Mutational analysis of a minibinder against a Desulfuromusa response regulator receiver domain

The target is a response regulator receiver domain-containing protein from Desulfuromusa.

Target sequence: MERKALVVDDDVYCLDIFIEYLQDKGFNVASSLNPTCLLIEKKLAKCPMDVPCFGIILSDNQMPEMTGLEFFQYQSQRGCKIPVHRKALISGDISPKERDIAEGMGCQLFQKPTSLESIDAWIDSVLDERVNL

Starting minibinder sequence: MKSDEERAKELVEAIKELAKKNSASKYARKGMKLYKDFKKAIEDGDKKASRKLLNTIFQYYMVLKEKSR

Here is the predicted structure of the unmutated complex.
Amino acid sequence: MERKALVVDDDVYCLDIFIEYLQDKGFNVASSLNPTCLLIEKKLAKCPMDVPCFGIILSDNQMPEMTGLEFFQYQSQRGCKIPVHRKALISGDISPKERDIAEGMGCQLFQKPTSLESIDAWIDSVLDERVNL
Amino acid sequence: MKSDEERAKELVEAIKELAKKNSASKYARKGMKLYKDFKKAIEDGDKKASRKLLNTIFQYYMVLKEKSR
């Protein structure tokens, strides 16, 4: 699960970029044009997983119907096993209110455009801890 | 101050040059499609869409530039 990544972005160009990048880094990559997980797909009140489904999530914020921030909040409210610090918003536009909420939750924020080097450094910081344990 | 349109044009030209240098013509075509969509959003007065597309063009440029190293 640690080398499994979810990428969510309604922009197919951004999806393609991040899929290719993460695959080159050795990830098994799942992708979607909109927020998705077992909670959403099966309309569950609580996450049934005993372990994290993914090692990391990278999500755009501005998406139809549900923002990336709302997606992360939805998961946290329902017992998602993925640690919030392994979730990142990569957004070109995030309001001050949304930024305050994201920072309060502890998820990573990246402003588009962001370098792949910055994302790589974040991945190393959040997954090396798990690998060494 | 450079307008969003001037910035998008410069980025697309840079994408085309990087794609040519790396014999990767499909990236030039993708860059031109992004620019066409950006211009449409400008024409429609859709500032939210045009800003998002500008950021996508810039993201695409940065990734292509990093891959070209």

All structures and binding outcomes here come from computation, and none has been measured.

The first design, Y27A/L34V, is predicted to be neutral relative to the start. Both mutations shorten side chains in binder helix 2. The start has no reliably placed binding mode to compare with. In the variant, Val34 rests against target Tyr13 and Ala27 makes no persistent contact. The start remains the running best.

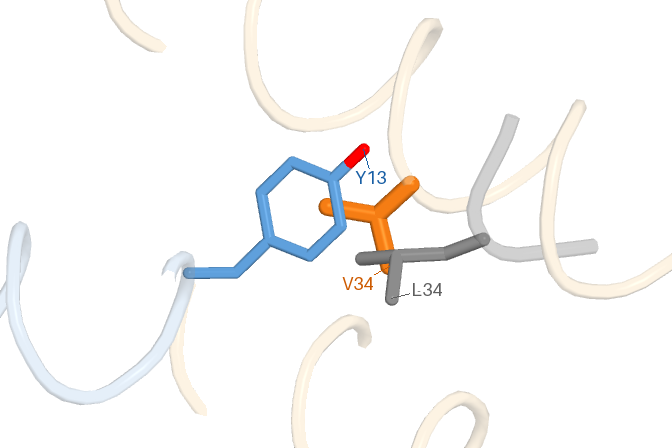
Close-up of L34V beside target Tyr13, with the old side chain gray, the new one orange and the target blue. Dashes in these pictures mark polar contacts in a single prediction; the description keeps to bonds found in a majority of the models.

V63L/E66Y, in helix 3, is predicted to bind far better and becomes the running best. The binder now adopts a defined position. Its Leu63 packs against target Ile17, Tyr21 and Leu116, while its Tyr66 lies against Tyr21, Leu116, Glu117 and Asp120 and hydrogen bonds to Asp120. Leucine probably reaches further into this hydrophobic patch than valine, and tyrosine removes a negative charge beside acidic residues, although the two effects are not separated.

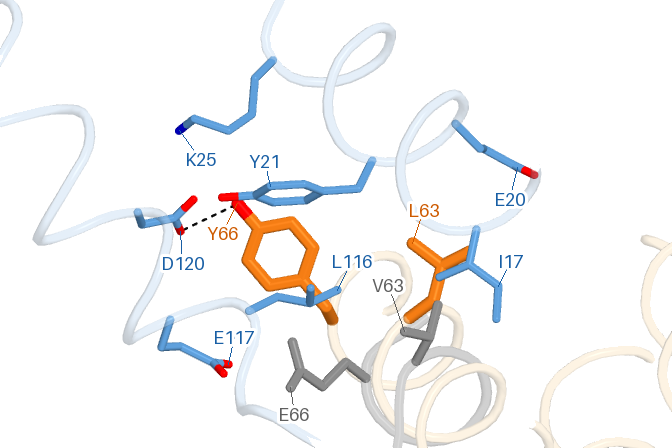
V63L and E66Y among target residues including Ile17, Tyr21, Leu116 and Asp120.

L63R/K67E is far inferior to the running best by the score, and the binder's placement becomes uncertain. Arg63 puts a charge where leucine met the hydrophobic patch. Binder Lys67, also in helix 3, formed salt bridges with target Glu20 and Asp24, which a glutamate would be expected to repel.

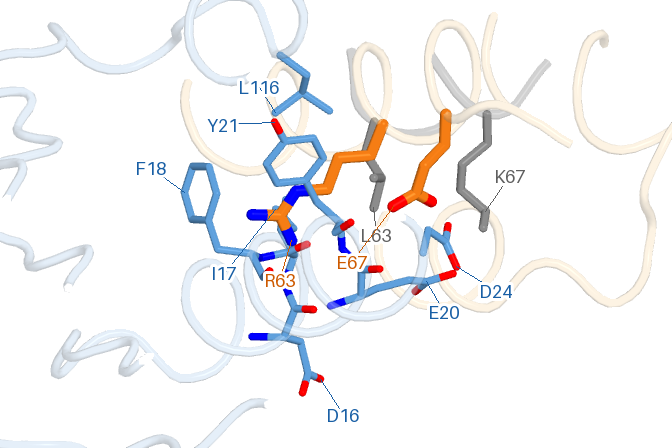
L63R and K67E laid onto the earlier pose, near target Ile17, Glu20, Tyr21, Asp24 and Leu116.

L53V/L63V is predicted to be strongly deleterious. These helix 3 leucines contacted different parts of the target, Leu53 at Tyr13 and Leu63 at the hydrophobic patch. Valine is shorter and less favorable in a helix, and either property may matter. Although binder Tyr66 is still present, no clear binding mode remains.

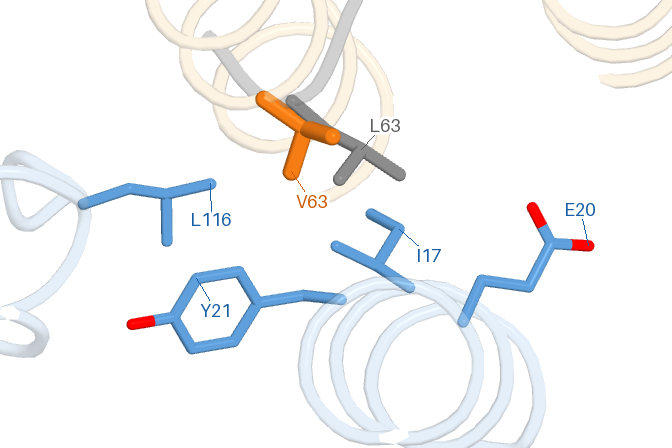
L63V with target Ile17, Glu20, Tyr21 and Leu116.

The next design, L53E/Y66A, is predicted to bind far worse. Binder Glu53 does not keep the leucine's contact with target Tyr13, and Ala66 lacks the ring and hydroxyl that engaged the surface around Tyr21 and Asp120. The binder docks differently, with Ala66 against target Gly92, plausibly because both regions lose support at once.

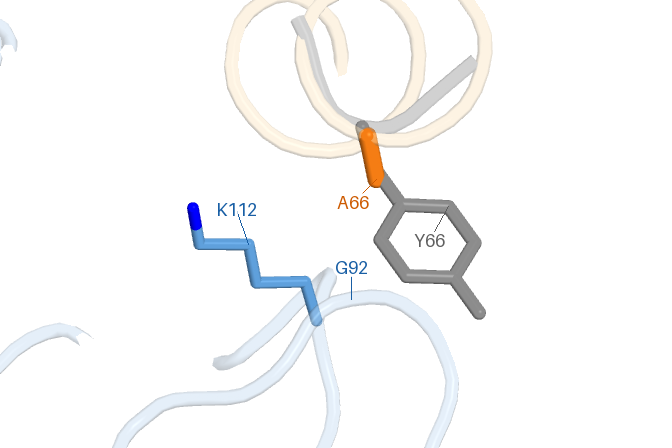
Y66A with the old binder laid onto the new pose, near target Gly92 and Lys112.

Y27R/D37F, in helix 2, is far inferior by the score and cannot be placed reliably. Binder Tyr27 had packed against and hydrogen bonded to target Glu20, while binder Asp37 had hydrogen bonded to Tyr13. Arginine could in principle pair with Glu20, whereas phenylalanine cannot replace the aspartate's hydrogen bond, but either mutation may be responsible.

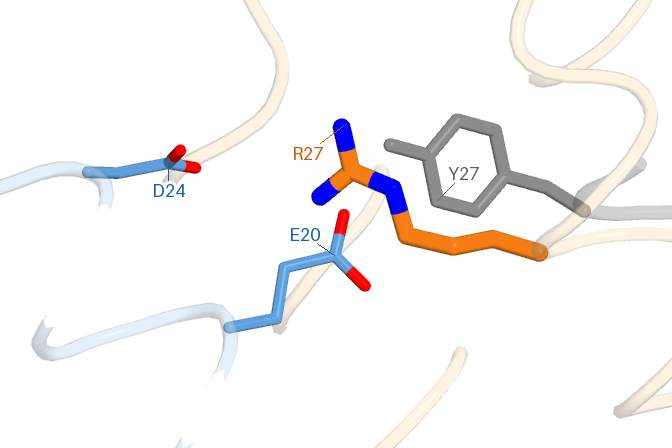
Y27R laid onto the earlier pose, beside target Glu20 and Asp24.

K52H/Y66V is predicted to bind much worse, with no settled orientation. In helix 3, Lys52 lay against target Asp11, and the shorter, mostly uncharged histidine is probably a poorer partner for that acid. Val66 can reproduce neither the broad packing of tyrosine nor its hydrogen bond to target Asp120.

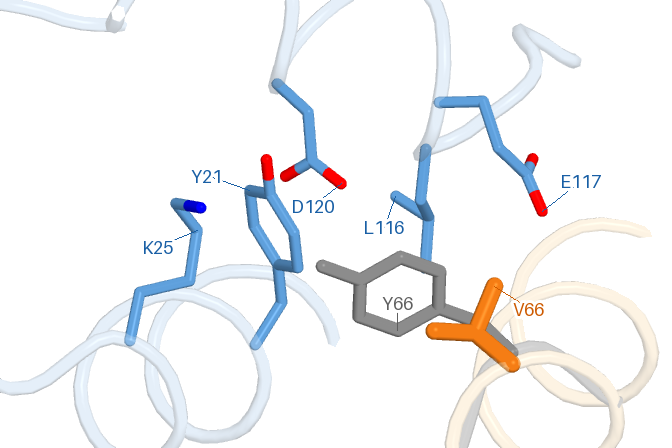
Y66V laid onto the earlier pose, with target Tyr21, Leu116, Glu117 and Asp120.

D37T/K67R is predicted to be strongly deleterious, and the complex is poorly defined. Threonine may not reach target Tyr13 as Asp37 did. Arginine retains the charge with which Lys67 bridged target Glu20 and Asp24, though its shape differs. The earlier contacts do not readily explain so large a loss.

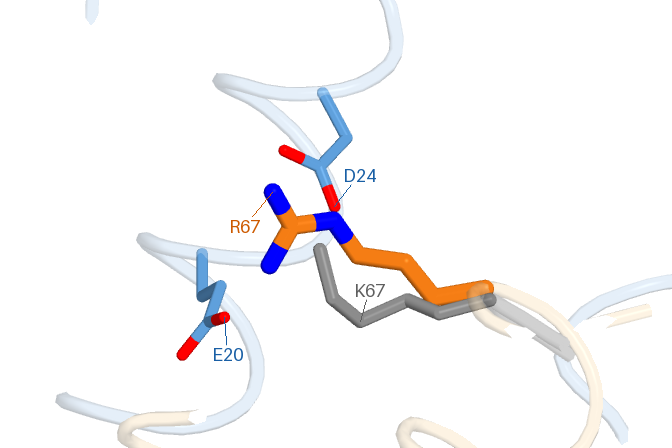
K67R laid onto the earlier pose, beside target Glu20 and Asp24.

D37Q/Y66L is much inferior by the score and leaves the binding mode unresolved. Gln37 is longer than aspartate and uncharged, which may disturb the hydrogen bond to target Tyr13. Leu66 offers a hydrophobic surface to target Tyr21 and Leu116, but has no aromatic ring and no donor for Asp120.

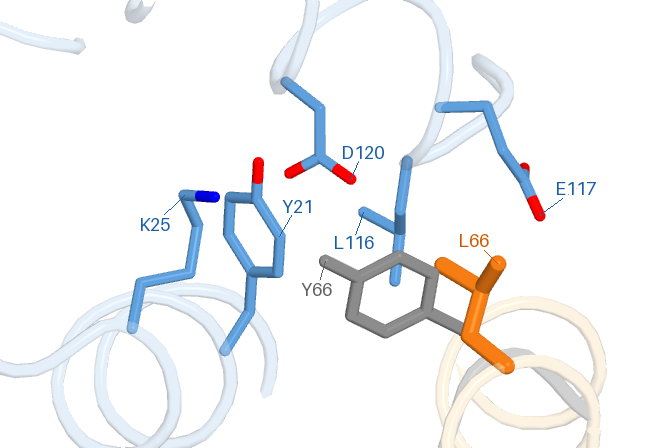
Y66L laid onto the earlier pose, with target Tyr21, Leu116, Glu117 and Asp120.

With L34F/D37E, the design is predicted to bind far worse and has no dependable placement. Both original helix 2 residues met target Tyr13, Leu34 through packing and Asp37 through a hydrogen bond. The replacements keep their general chemistry but are larger, which suggests that space around Tyr13 is limited.

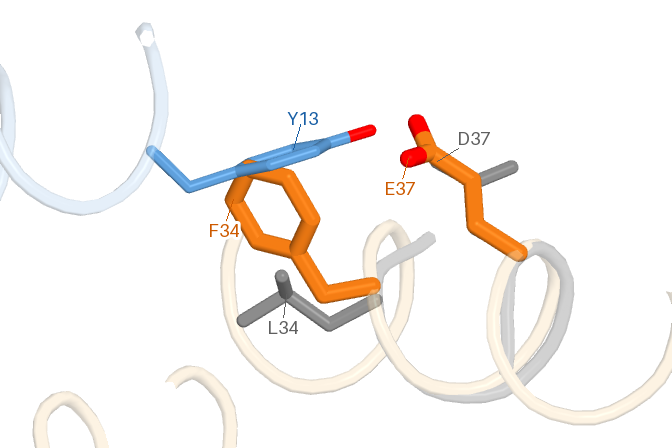
L34F and D37E laid onto the earlier pose, around target Tyr13.

Q59D/L63F is predicted to be strongly deleterious, and the docking becomes uncertain. Gln59, in binder helix 3, packed against target Ile17, Phe18 and Pro113 and hydrogen bonded to the backbone of Thr114. Aspartate is shorter and would bring a charge into these largely nonpolar surroundings. Phe63 may be too bulky for the patch that accommodates leucine.

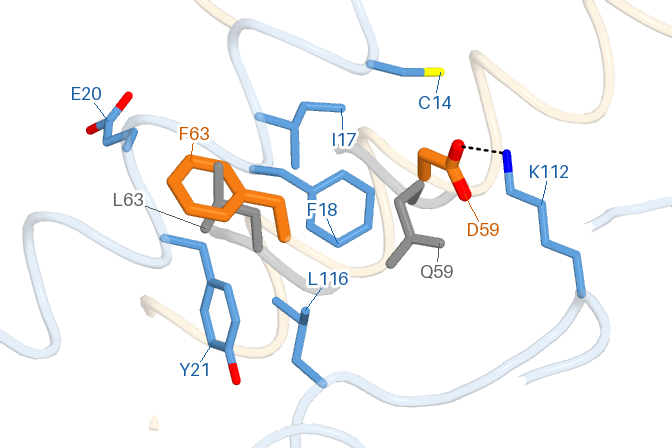
Q59D and L63F among target residues including Ile17, Phe18, Tyr21 and Leu116.

L34K/Q59M is far inferior by the score, with no well-defined complex. Methionine resembles glutamine in size but is unlikely to keep its hydrogen bond to the target Thr114 backbone. Lys34 meanwhile puts a charged side chain where leucine packed against target Tyr13. Either change could account for the result.

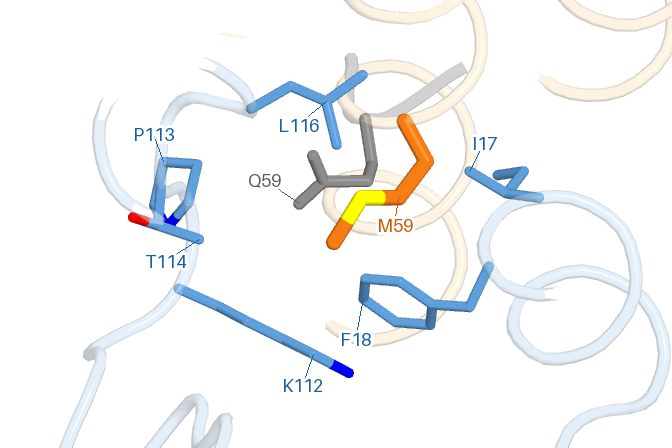
Q59M with target Ile17, Phe18, Pro113 and Thr114.

L34A/Y66K is predicted to bind much worse and finds no clear position on the target. Ala34 removes most of the side chain that met target Tyr13. Lys66 might complement target Glu117 and Asp120, but any such attraction evidently fails to offset the combined loss of the leucine and the tyrosine ring.

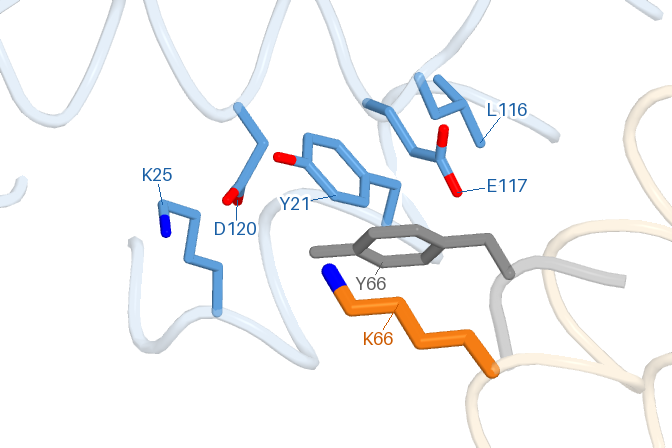
Y66K with target Tyr21, Lys25, Leu116, Glu117 and Asp120.

M62Y/K67N, in helix 3, is predicted to be strongly deleterious. Binder Met62 contacted target Pro113 and Thr114, and Tyr62 additionally reaches Cys14 and Lys112. However, Asn67 gives up the salt bridges to Glu20 and Asp24 without finding a lasting partner. The binder shifts, separating its Lys52, Thr56 and Leu63 from target Asp11, Tyr13 and Tyr21, respectively. The local gain appears to be outweighed by losses along the helix.

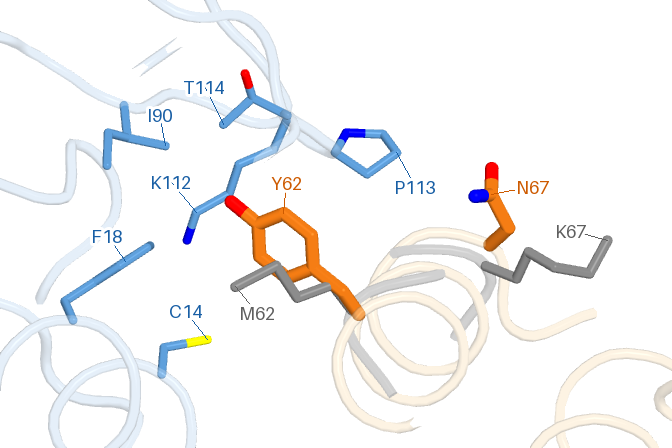
M62Y and K67N with the old binder laid onto the new pose, showing target Cys14, Lys112, Pro113 and Thr114.

K30M/Y66L is much inferior by the score, and its binding mode is undetermined. Lys30, in binder helix 2, only grazed target Glu20, whereas Tyr66 packed extensively and hydrogen bonded to Asp120. Tyrosine loss is the likelier cause, since every design that replaces it fares poorly, although none changes it alone.

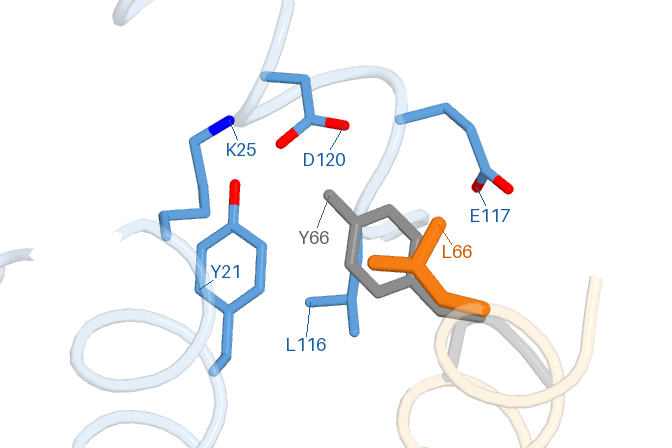
Y66L laid onto the earlier pose, near target Tyr21, Leu116, Glu117 and Asp120.

Y27Q/K52R is predicted to bind better and becomes the running best, retaining V63L/E66Y. Where binder Lys52 simply lay against target Asp11, Arg52 forms a salt bridge, perhaps through the longer reach of its guanidinium group. Gln27 has no consistent target contact, so the interactions of Tyr27 with Glu20 are dispensable in this combination. The salt bridge is a plausible source of the gain, but its effect is not isolated.

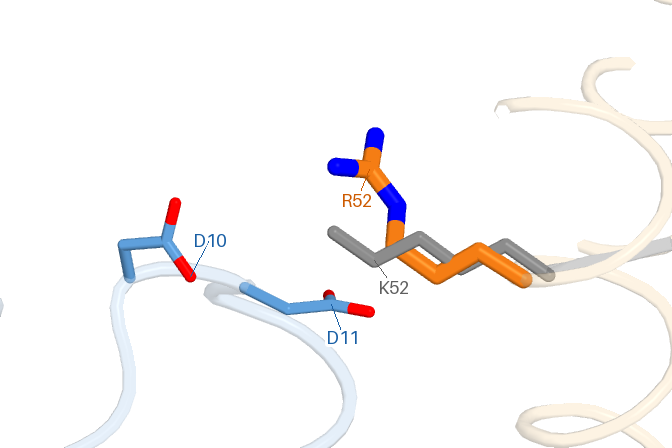
K52R beside target Asp10 and Asp11.

Against this new running best, K33Q/L34A is predicted to be strongly deleterious, and the binder is no longer reliably positioned. Both helix 2 residues had packed against target Tyr13, with Lys33 also hydrogen bonding to it. Shortening the two together probably removes much of the cradle around that ring.

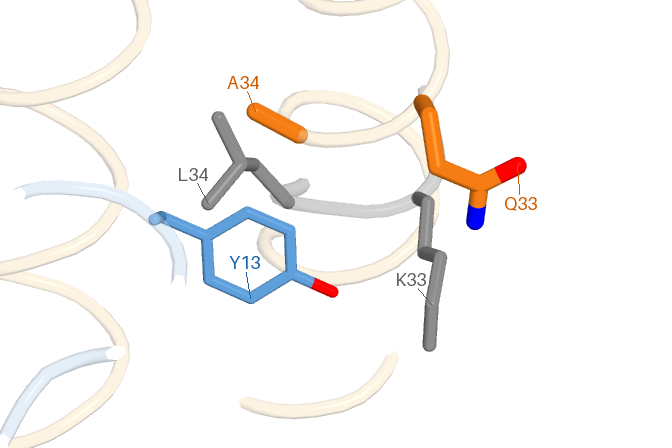
K33Q and L34A around target Tyr13.

K33Q/T56I is predicted to be roughly neutral and is not carried forward. Binder Gln33 only brushes target Tyr13. Ile56, in helix 3, keeps the threonine's packing against Tyr13 and Cys14 but loses its hydrogen bond to Asp11, and binder Tyr66 loses contact with Glu117. Added hydrophobic surface may compensate. The tolerance of K33Q here points to L34A as the more damaging mutation in the preceding design.

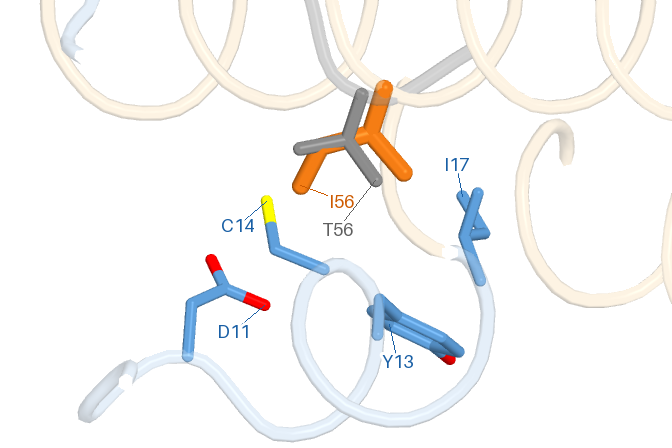
T56I with target Asp11, Tyr13, Cys14 and Ile17.

The best design overall carries Y27Q/K52R/V63L/E66Y. It is predicted to bind far better than the start, and its interface is modelled with confidence.

Final sequence: MKSDEERAKELVEAIKELAKKNSASKQARKGMKLYKDFKKAIEDGDKKASRRLLNTIFQYYMLLKYKSR

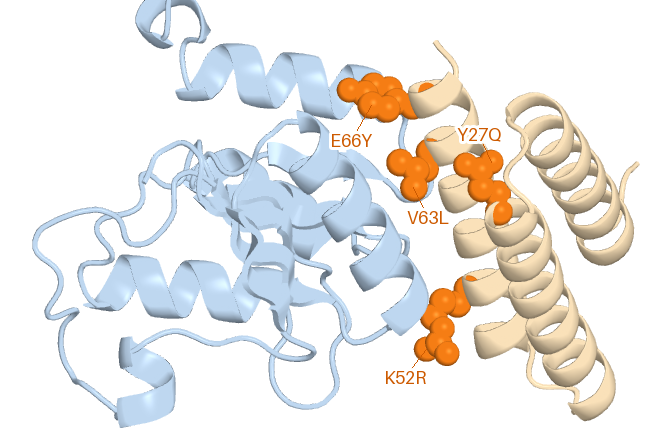
The whole final complex, with the target pale blue, the binder pale orange and side chains that differ from the start as orange spheres.

The predictions favor a binder whose helix 3 presents a hydrophobic center flanked by positive charge, though all mutations are paired and preferences at single positions are therefore inferred. At the center, they favor leucine at 63 against target Ile17, Tyr21 and Leu116, and tyrosine at 66, which combines packing with a hydrogen bond to Asp120. Binder Gln59 likewise packs while bonding to the target Thr114 backbone. Binder Asn55, Phe58 and Met62 cover target Pro113, and binder Tyr60 meets Ile17.

On the flanks, the favored design pairs binder Arg52 with target Asp11, Lys67 with Glu20 and Asp24, and the loop residue Arg69 with Glu117. It encloses target Tyr13 with leucines at 34 and 53 and hydrogen bonds from Lys33 and Asp37. Positions 27, 33 and 56 show some latitude. The predictions disfavor designs that replace Tyr66, Gln59, Asp37 or Lys67, even with similar residues, or that resize or charge the interface leucines once the binding mode is established.